Engineer: The target is immunity protein 26 of a polymorphic toxin system from Ralstonia, possibly just one domain of it, and the binder is a 94-residue minibinder.

Target: MSSHTYKEGDVFFVPLGGGECALGVVARANRKKGIVVGYLFKGFPENAPDYTTLDLAADCIVKILRFEDLALTKGNLPIVFHLKDWHAEEWPIPKFVREDPFTKRACFVSYADDDPSIELGEEPFAGNPMDYPKAGLAGAGFVEKLLAKLPT

Starting design: DQEQRDNLEGLIERVNAKNVRFAEIALRLAFRYAGITAEVLADAIVKTKKRLADPNLSPETRKALERLLALLRELAPAAEERERRDRRTGRPSQ

Modelled complex:
């Protein structure tokens, strides 16, 4: 079924339409289980200055997301290049937040650093849930929909 | 290397009037972050010219490919200069 490959350190485009674009980095992957943690970037100005000064790691990060790889394997998020000298430790995987839909209580969720398919456990939550990526597994097409809704 | 050539080939084959701006962004970021070489860029120039030789291209796609070709021609000498600079300051190759 899968016709497109990807690996950690690959950079992919997220087509948004309307002269807008976003990028993602495959920060962690379990290709067998089809699960990825991606760093997602948006906010490239439409009249963008010289992109040679753009710093993907520092200037443009808008979301970190754990998601199904279907859009990658179908070629809807085409790989455009691979980061030179990839070091996964430069792209840390944070704790995620799971909010109980009924009680509204939240907990931290940790995923294994080397395997995004493995949930290590939950911990008591403290802080603002808006400061953390949402735990769980985002489905096909969610990356595009999420980024399209964010302010430019 | 072959991965970089394949990525650029895919980029070039997908180019049209609707997506050329994204292709330009991808290419500039690849230059900065992927370490693409002058040799890889020269190959991309050949492949872009090959697409431009297709008499069945729409005028809009032809214009988009000409934009991409211009950027490739800008980046190739910049890659050569970067490589010369790296040889002056780098370790001897084995």
């Amino acid at each position: 079924m899968s016709s497109h490959t990807y690996k950690e350190g690959d950079v992919f485009f997220v087509p948004l339409g309307g002269g807008e674009c976003a990028l993602g980095v495959v920060a962690r992957a379990n290709r067998k289980k089809g699960i990825v943690v991606g760093y997602l970037f948006k906010g490239f100005p439409e009249n963008a200055p010289d992109y040679t000064t753009l710093d993907l790691a520092a200037d443009c990060i808008v979301k970190i997301l754990r998601f199904e790889d279907l859009a990658l394997t179908k070629g809807n998020l085409p790989i455009v290049f691979h980061l030179k000298d990839w070091h996964a430790e430069e792209w840390p995987i944070p704790k995620f937040v799971r909010e109980d839909p009924f009680t509204k209580r939240a907990c931290f969720v940790s995923y294994a650093d080397d395997d995004p398919s493995i949930e290590l456990g939950e911990e008591p939550f403290a802080g603002n849930p808006m400061d953390y990526p949402k735990a769980g597994l985002a489905g096909a097409g969610f990356v595009e929909k999420l980024l399209a809704k964010l302010p430019t | 290397d072959q991965e970089q050539r394949d990525n650029l080939e895919g980029l070039i084959e997908r180019v049209n009037a609707k997506n050329v701006r994204f292709a330009e962004i991808a290419l500039r970021l690849a230059f900065r972050y992927a370490g693409i070489t002058a040799e890889v860029l020269a190959d991309a120039i050949v492949k872009t010219k090959k697409r431009l030789a297709d008499p069945n291209l729409s005028p809009e796609t032809r214009k988009a490919l000409e934009r991409l070709l211009a950027l490739l021609r800008e980046l190739a000498p910049a890659a050569e200069e970067r490589e010369r600079r790296d040889r002056r300051t780098g370790r001897p190759s084995q």

How does the binder sit?

Analyst: All the structures and changes in binding here come from computation, not measurement. The binder's second helix makes most of the contacts. Its R21 hydrogen-bonds to target Y51 and the backbone of P45 and E46, while its F22 rests against target F13, E20 and C21. Binder I25 and R28 lean on target Y51, and binder L29, A30 and A34 meet target F81, with L29 also reaching L54.

Further along, binder R32 hydrogen-bonds to the target backbone from T52 to L54. Binder Y33 lies against target L56 and L83, hydrogen-bonds to the backbone of L54 and L56, and pairs its own backbone with that of target K84. From the first helix, binder E3 forms a salt bridge with target K7, close to the like-charged D10, while binder N7 and R14 touch target V80 and P78, respectively.

Engineer: With that design as the incumbent, what do I25F and Y33K do in the binder?

Analyst: The mutant ranks far worse. It has no reliable modelled pose, so I can only reason from the old contacts. Phenylalanine adds bulk beside target Y51, and lysine puts a charge where a ring lay against target L56 and L83. Either could be responsible.

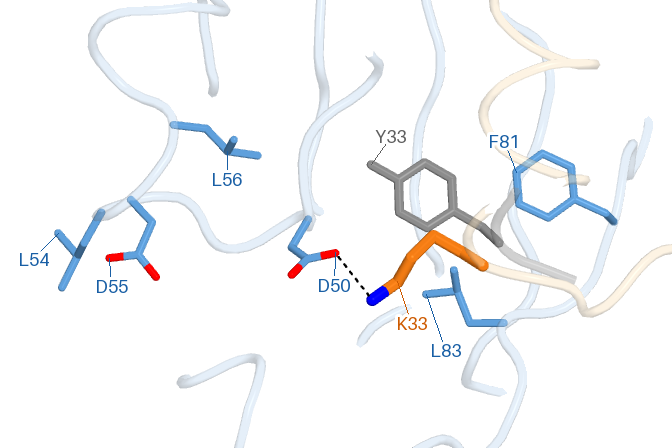
Binder Y33K near target L54, L56, F81 and L83, with the old side chain gray, the new one orange and target residues blue. Only one of the repeated predictions is pictured each time, with dashes for its possible hydrogen bonds; the text goes by what most predictions agree on, which may be fewer bonds.

Engineer: What about E3G with Y33E?

Analyst: Predicted affinity falls steeply, and the binder's placement is uncertain. Glycine gives up the salt bridge to target K7 and tends to loosen a helix. Glutamate at binder position 33 brings a carboxylate toward leucines and backbone carbonyls, which offer little to compensate its charge.

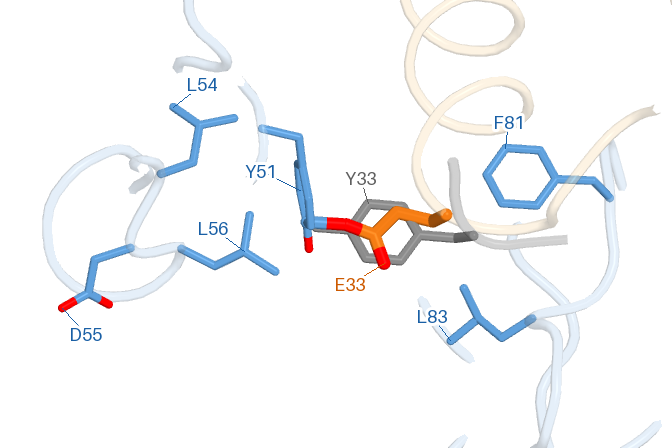
Binder Y33E with target L54, D55, L56 and L83.

Engineer: Suppose the binder gets L29F and Y33W.

Analyst: That is computed to be highly unfavorable, with no dependable pose. Both substitutions keep a hydrophobic side chain but enlarge it, one helical turn apart. They may crowd the target surface around L54, F81 and L83, and tryptophan also lacks tyrosine's hydroxyl.

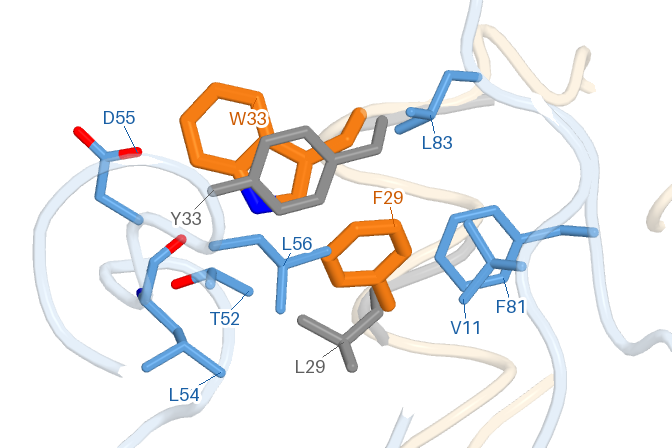
Binder L29F and Y33W, overlaid on the earlier design's pose, near target L54, L56, F81 and L83.

Engineer: How does N7M with F22Y fare?

Analyst: It comes out far behind in the prediction, and no convincing complex emerges. Binder N7 touched target V80, a plausible partner for methionine. Tyrosine adds a hydroxyl to the ring that sat against target F13, E20 and C21, where it might lack room or a hydrogen-bond partner. The pairing leaves the cause open.

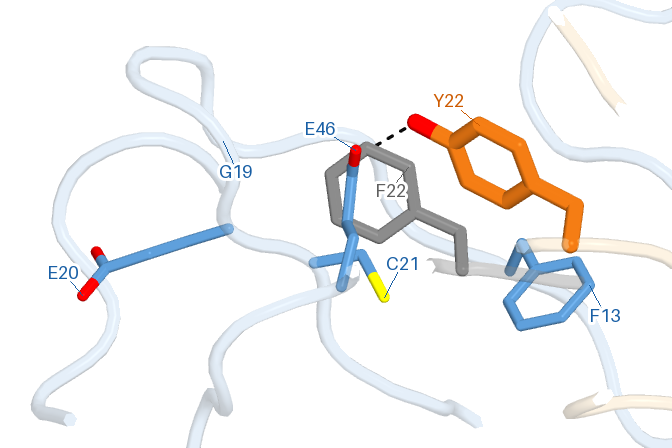
Binder F22Y beside target F13, G19, E20 and C21.

Engineer: And L11F with A23S?

Analyst: This mutant ranks worse. Binder L11 only grazed target V80, and phenylalanine makes no lasting contact. Neither alanine nor serine at position 23 engages the target. Elsewhere, binder R21 loses its hydrogen bonds to the backbone of target P45 and E46. Altered packing within the binder may shift the second helix, though that is an inference.

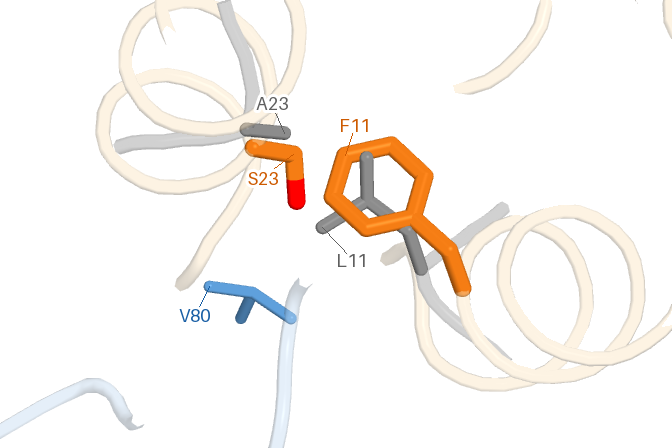
Binder L11F and A23S, shown with target V80.

Engineer: What happens with L11M and R32Q?

Analyst: The pair is predicted to be severely damaging, leaving no trustworthy pose. Binder L11 had little direct contact to lose, but R32 hydrogen-bonded along the target backbone at T52, T53 and L54. Glutamine is shorter and neutral, so it may serve that stretch poorly. An effect of methionine on the binder's fold is also possible.

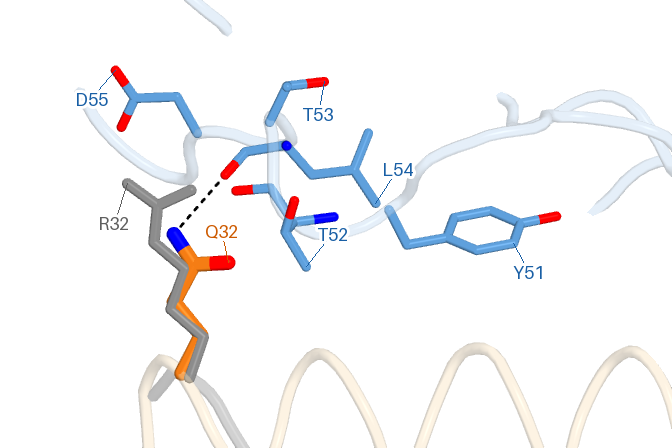
Binder R32Q alongside target T52, T53 and L54.

Engineer: How about I25V with L29Y?

Analyst: Predicted affinity drops sharply, and the binding arrangement is unresolved. Valine trims the binder side chain that met target Y51. Tyrosine sets a larger, partly polar group where leucine fitted against target L54 and F81. Either could spoil the fit between these nonpolar surfaces.

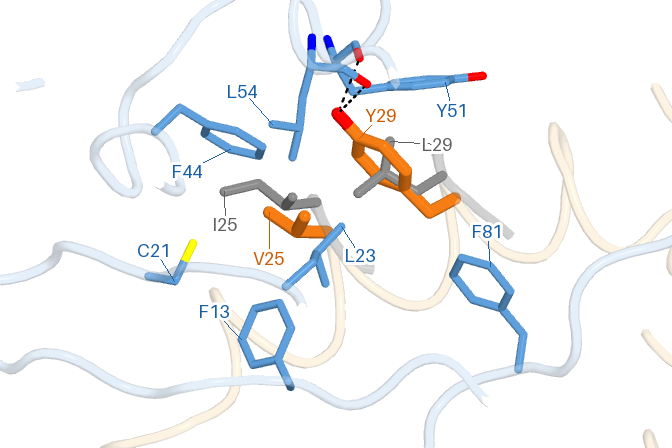
Binder I25V and L29Y among target F44, Y51, L54 and F81.

Engineer: And I25V combined with A26P?

Analyst: It ranks far below the incumbent, without a credible pose. Binder A26 only brushed target F81, but it lies within the main contact helix. Proline lacks the amide hydrogen a helix needs there and could kink it. I25V appears in both mutants, but never alone, so its share is unknown.

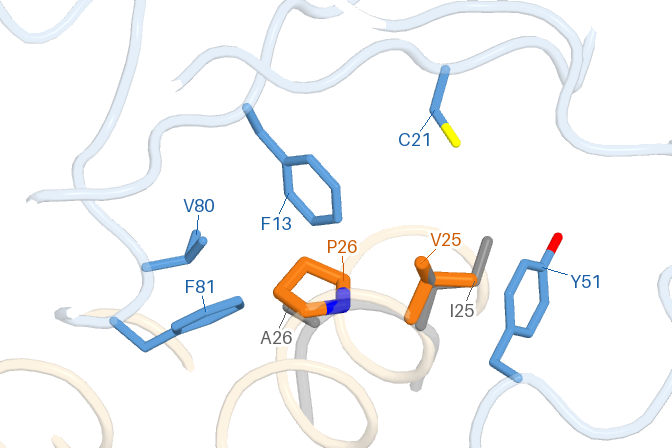
Binder I25V and A26P, superimposed on the earlier design's pose, near target F13, Y51 and F81.

Engineer: What does the prediction say for I25L and Y33A?

Analyst: They are computed to be strongly unfavorable, and the binder finds no settled position. Leucine keeps the size of isoleucine but changes its shape against target Y51. Alanine removes the ring that covered target L56 and L83, along with its hydroxyl. That looks like the bigger chemical loss, although the two aren't separated.

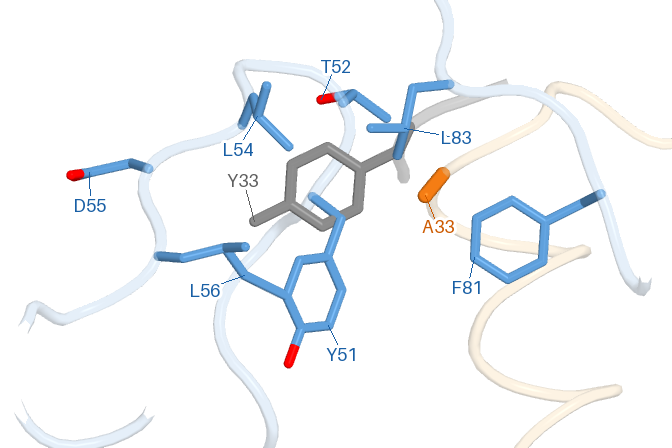
Binder Y33A facing target L54, L56, F81 and L83.

Engineer: What comes of F22M with A23R?

Analyst: The mutant comes out behind in the prediction. Binder M22 keeps target F13 and C21, loses E20, and reaches target A22, L23 and F44. Binder R23 now touches target F13, which alanine did not. So a wider spread of contacts need not mean better predicted binding. A flexible methionine may fill the site less well than a rigid ring, or arginine's charge may sit badly by this hydrophobic patch.

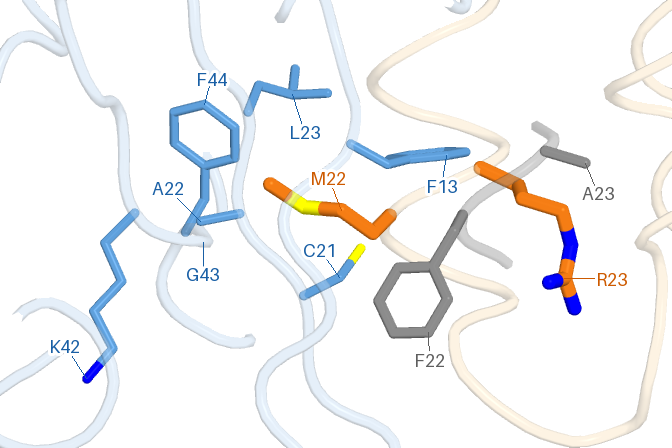
Binder F22M and A23R near target F13, C21, L23 and F44.

Engineer: And L29E together with Y33T?

Analyst: Predicted affinity falls a long way, with no well-defined complex. Glutamate would place a charge against target L54 and F81. Threonine is too short to replace tyrosine against target L56 and L83, and it is less at home in a helix. Both reduce the binder's hydrophobic face.

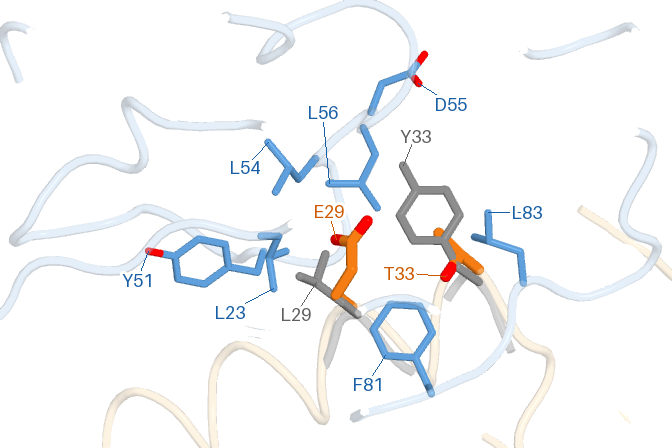
Binder L29E and Y33T, laid onto the earlier design's pose, with target L54, L56, F81 and L83.

Engineer: What about E39D and R88A?

Analyst: This mutant ranks better and becomes the incumbent. The positions lie in the binder's third and fourth helices, and neither makes a steady target contact before or after. The contacts therefore don't explain the gain.

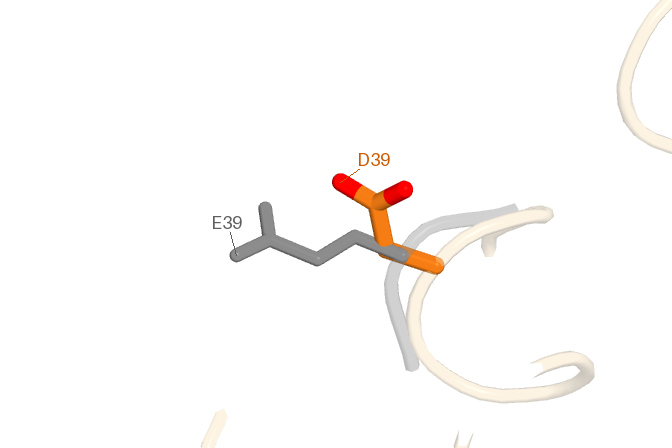
Binder E39D, with no target residue near enough to be drawn.

Engineer: On that new incumbent, what do R28F and A34Y do?

Analyst: They are predicted to be very damaging, and no pose can be relied on. Phenylalanine might in principle stack on target Y51, where binder R28 rested, but it gives up a flexible, charged side chain. Tyrosine needs far more room than the alanine tucked against target F81, so crowding is plausible.

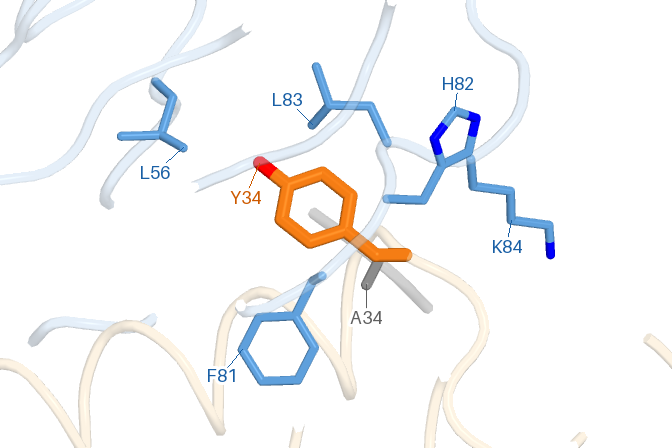
Binder A34Y near target F81, H82, L83 and K84.

Engineer: And R28K with A34G at the same positions?

Analyst: That pair is predicted to be advantageous, and both substitutions carry forward. Binder K28 stays against target Y51 and adds a hydrogen bond to the backbone of P49. Binder G34 only skims target F81, H82 and K84. Elsewhere, binder L29 gains target L56, and binder F31 and L75 come onto target Y51. Removing the methyl group may let the helix settle differently, or lysine's new bond may draw it in. Neither can take the credit alone.

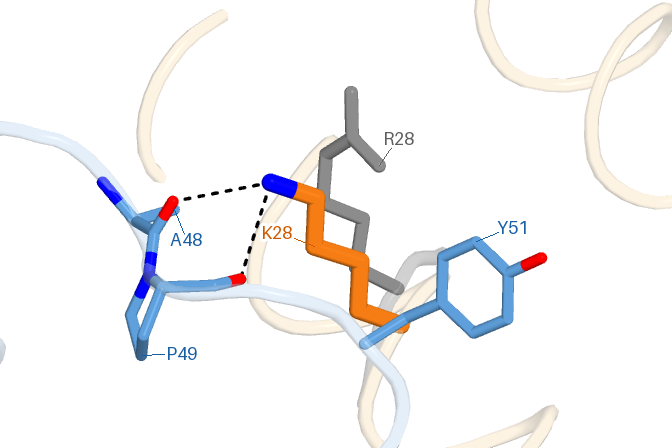
Binder R28K beside target A48, P49 and Y51.

Engineer: What if R14M and R32K are added?

Analyst: Predicted affinity rises, making this mutant the incumbent. Binder position 14 trades contact with target P78 for F13, a ring well suited to methionine's nonpolar chain. Binder R32 was by now hydrogen-bonding to the backbone of target T52 and L54 and resting on L54; lysine keeps only the L54 hydrogen bond. Unlike glutamine, it preserves a long, positive side chain, which may be enough. The gain could come from either substitution.

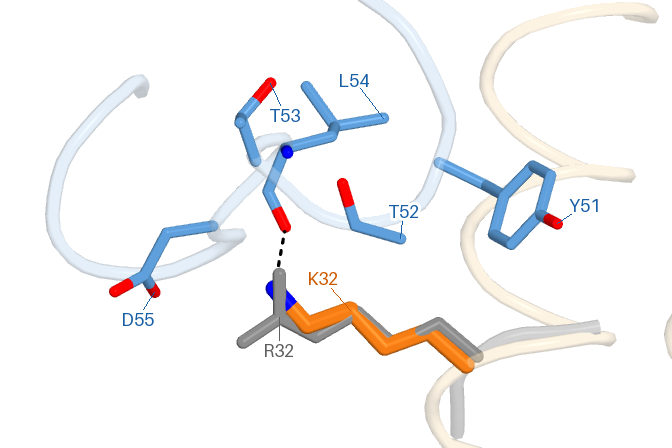
Binder R32K next to target T52, T53 and L54.

Engineer: How do Y33L and G35V fare from there?

Analyst: They come out far behind in the prediction, with the binder's position in doubt. In the incumbent, binder Y33 lies against target L83 and shares a backbone hydrogen bond with K84. Leucine is hydrophobic but cannot reproduce a flat ring. Binder G35, in the loop after the helix, lightly touches target K84, and valine may obstruct a turn that glycine makes easily.

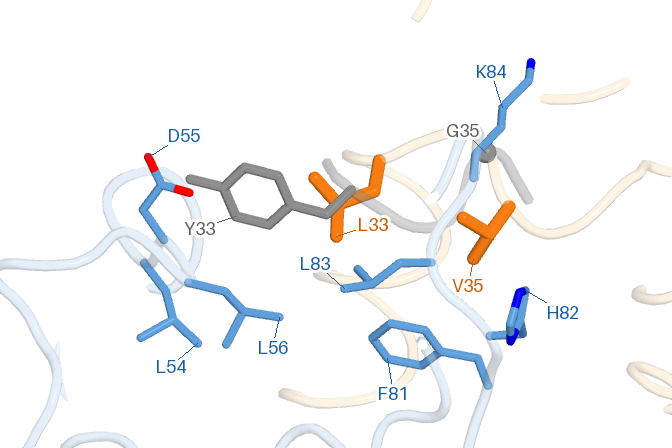
Binder Y33L and G35V near target L56, F81, L83 and K84.

Engineer: Which design is best overall?

Analyst: The one carrying R14M, R28K, R32K, A34G, E39D and R88A. It ranks far better than the start, and its interface is predicted with confidence.

Final design: DQEQRDNLEGLIEMVNAKNVRFAEIALKLAFKYGGITADVLADAIVKTKKRLADPNLSPETRKALERLLALLRELAPAAEERERRDRATGRPSQ

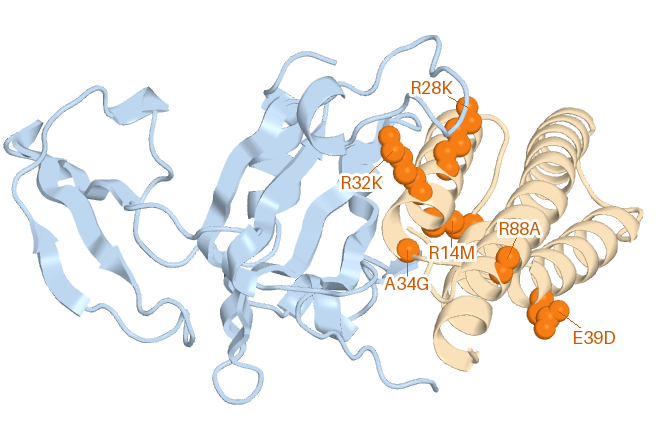
The whole final complex, with the target pale blue, the binder pale orange and side chains that differ from the start as orange spheres.

Engineer: So what does this target want from a binder?

Analyst: The predictions favor an unbroken helix with a closely fitted hydrophobic face. Binder F22 supplies a ring against target F13, C21 and F44, with M14 and A26 also on F13. Binder I25 and L29 supply medium aliphatic chains, the first against target F44 and the second against L54, L56 and F81. Binder A30 stays small against F81, Y33 covers target L83, and binder F31 and L75 meet target Y51.

Around that face, the favored design uses long, positive side chains to reach the target backbone: binder R21 to F44 and P45, K28 to P49, and K32 to L54. It also keeps binder E3 paired with target K7, and glycines at binder positions 34 and 35.

The predictions argue against charge or aromatic bulk at binder position 29, a large residue at 34, proline within the helix, and replacing F22, I25 or Y33. Every mutant lacking I25 or Y33 ranks far worse. All the substitutions come in pairs, however, so the case for any single position remains an inference.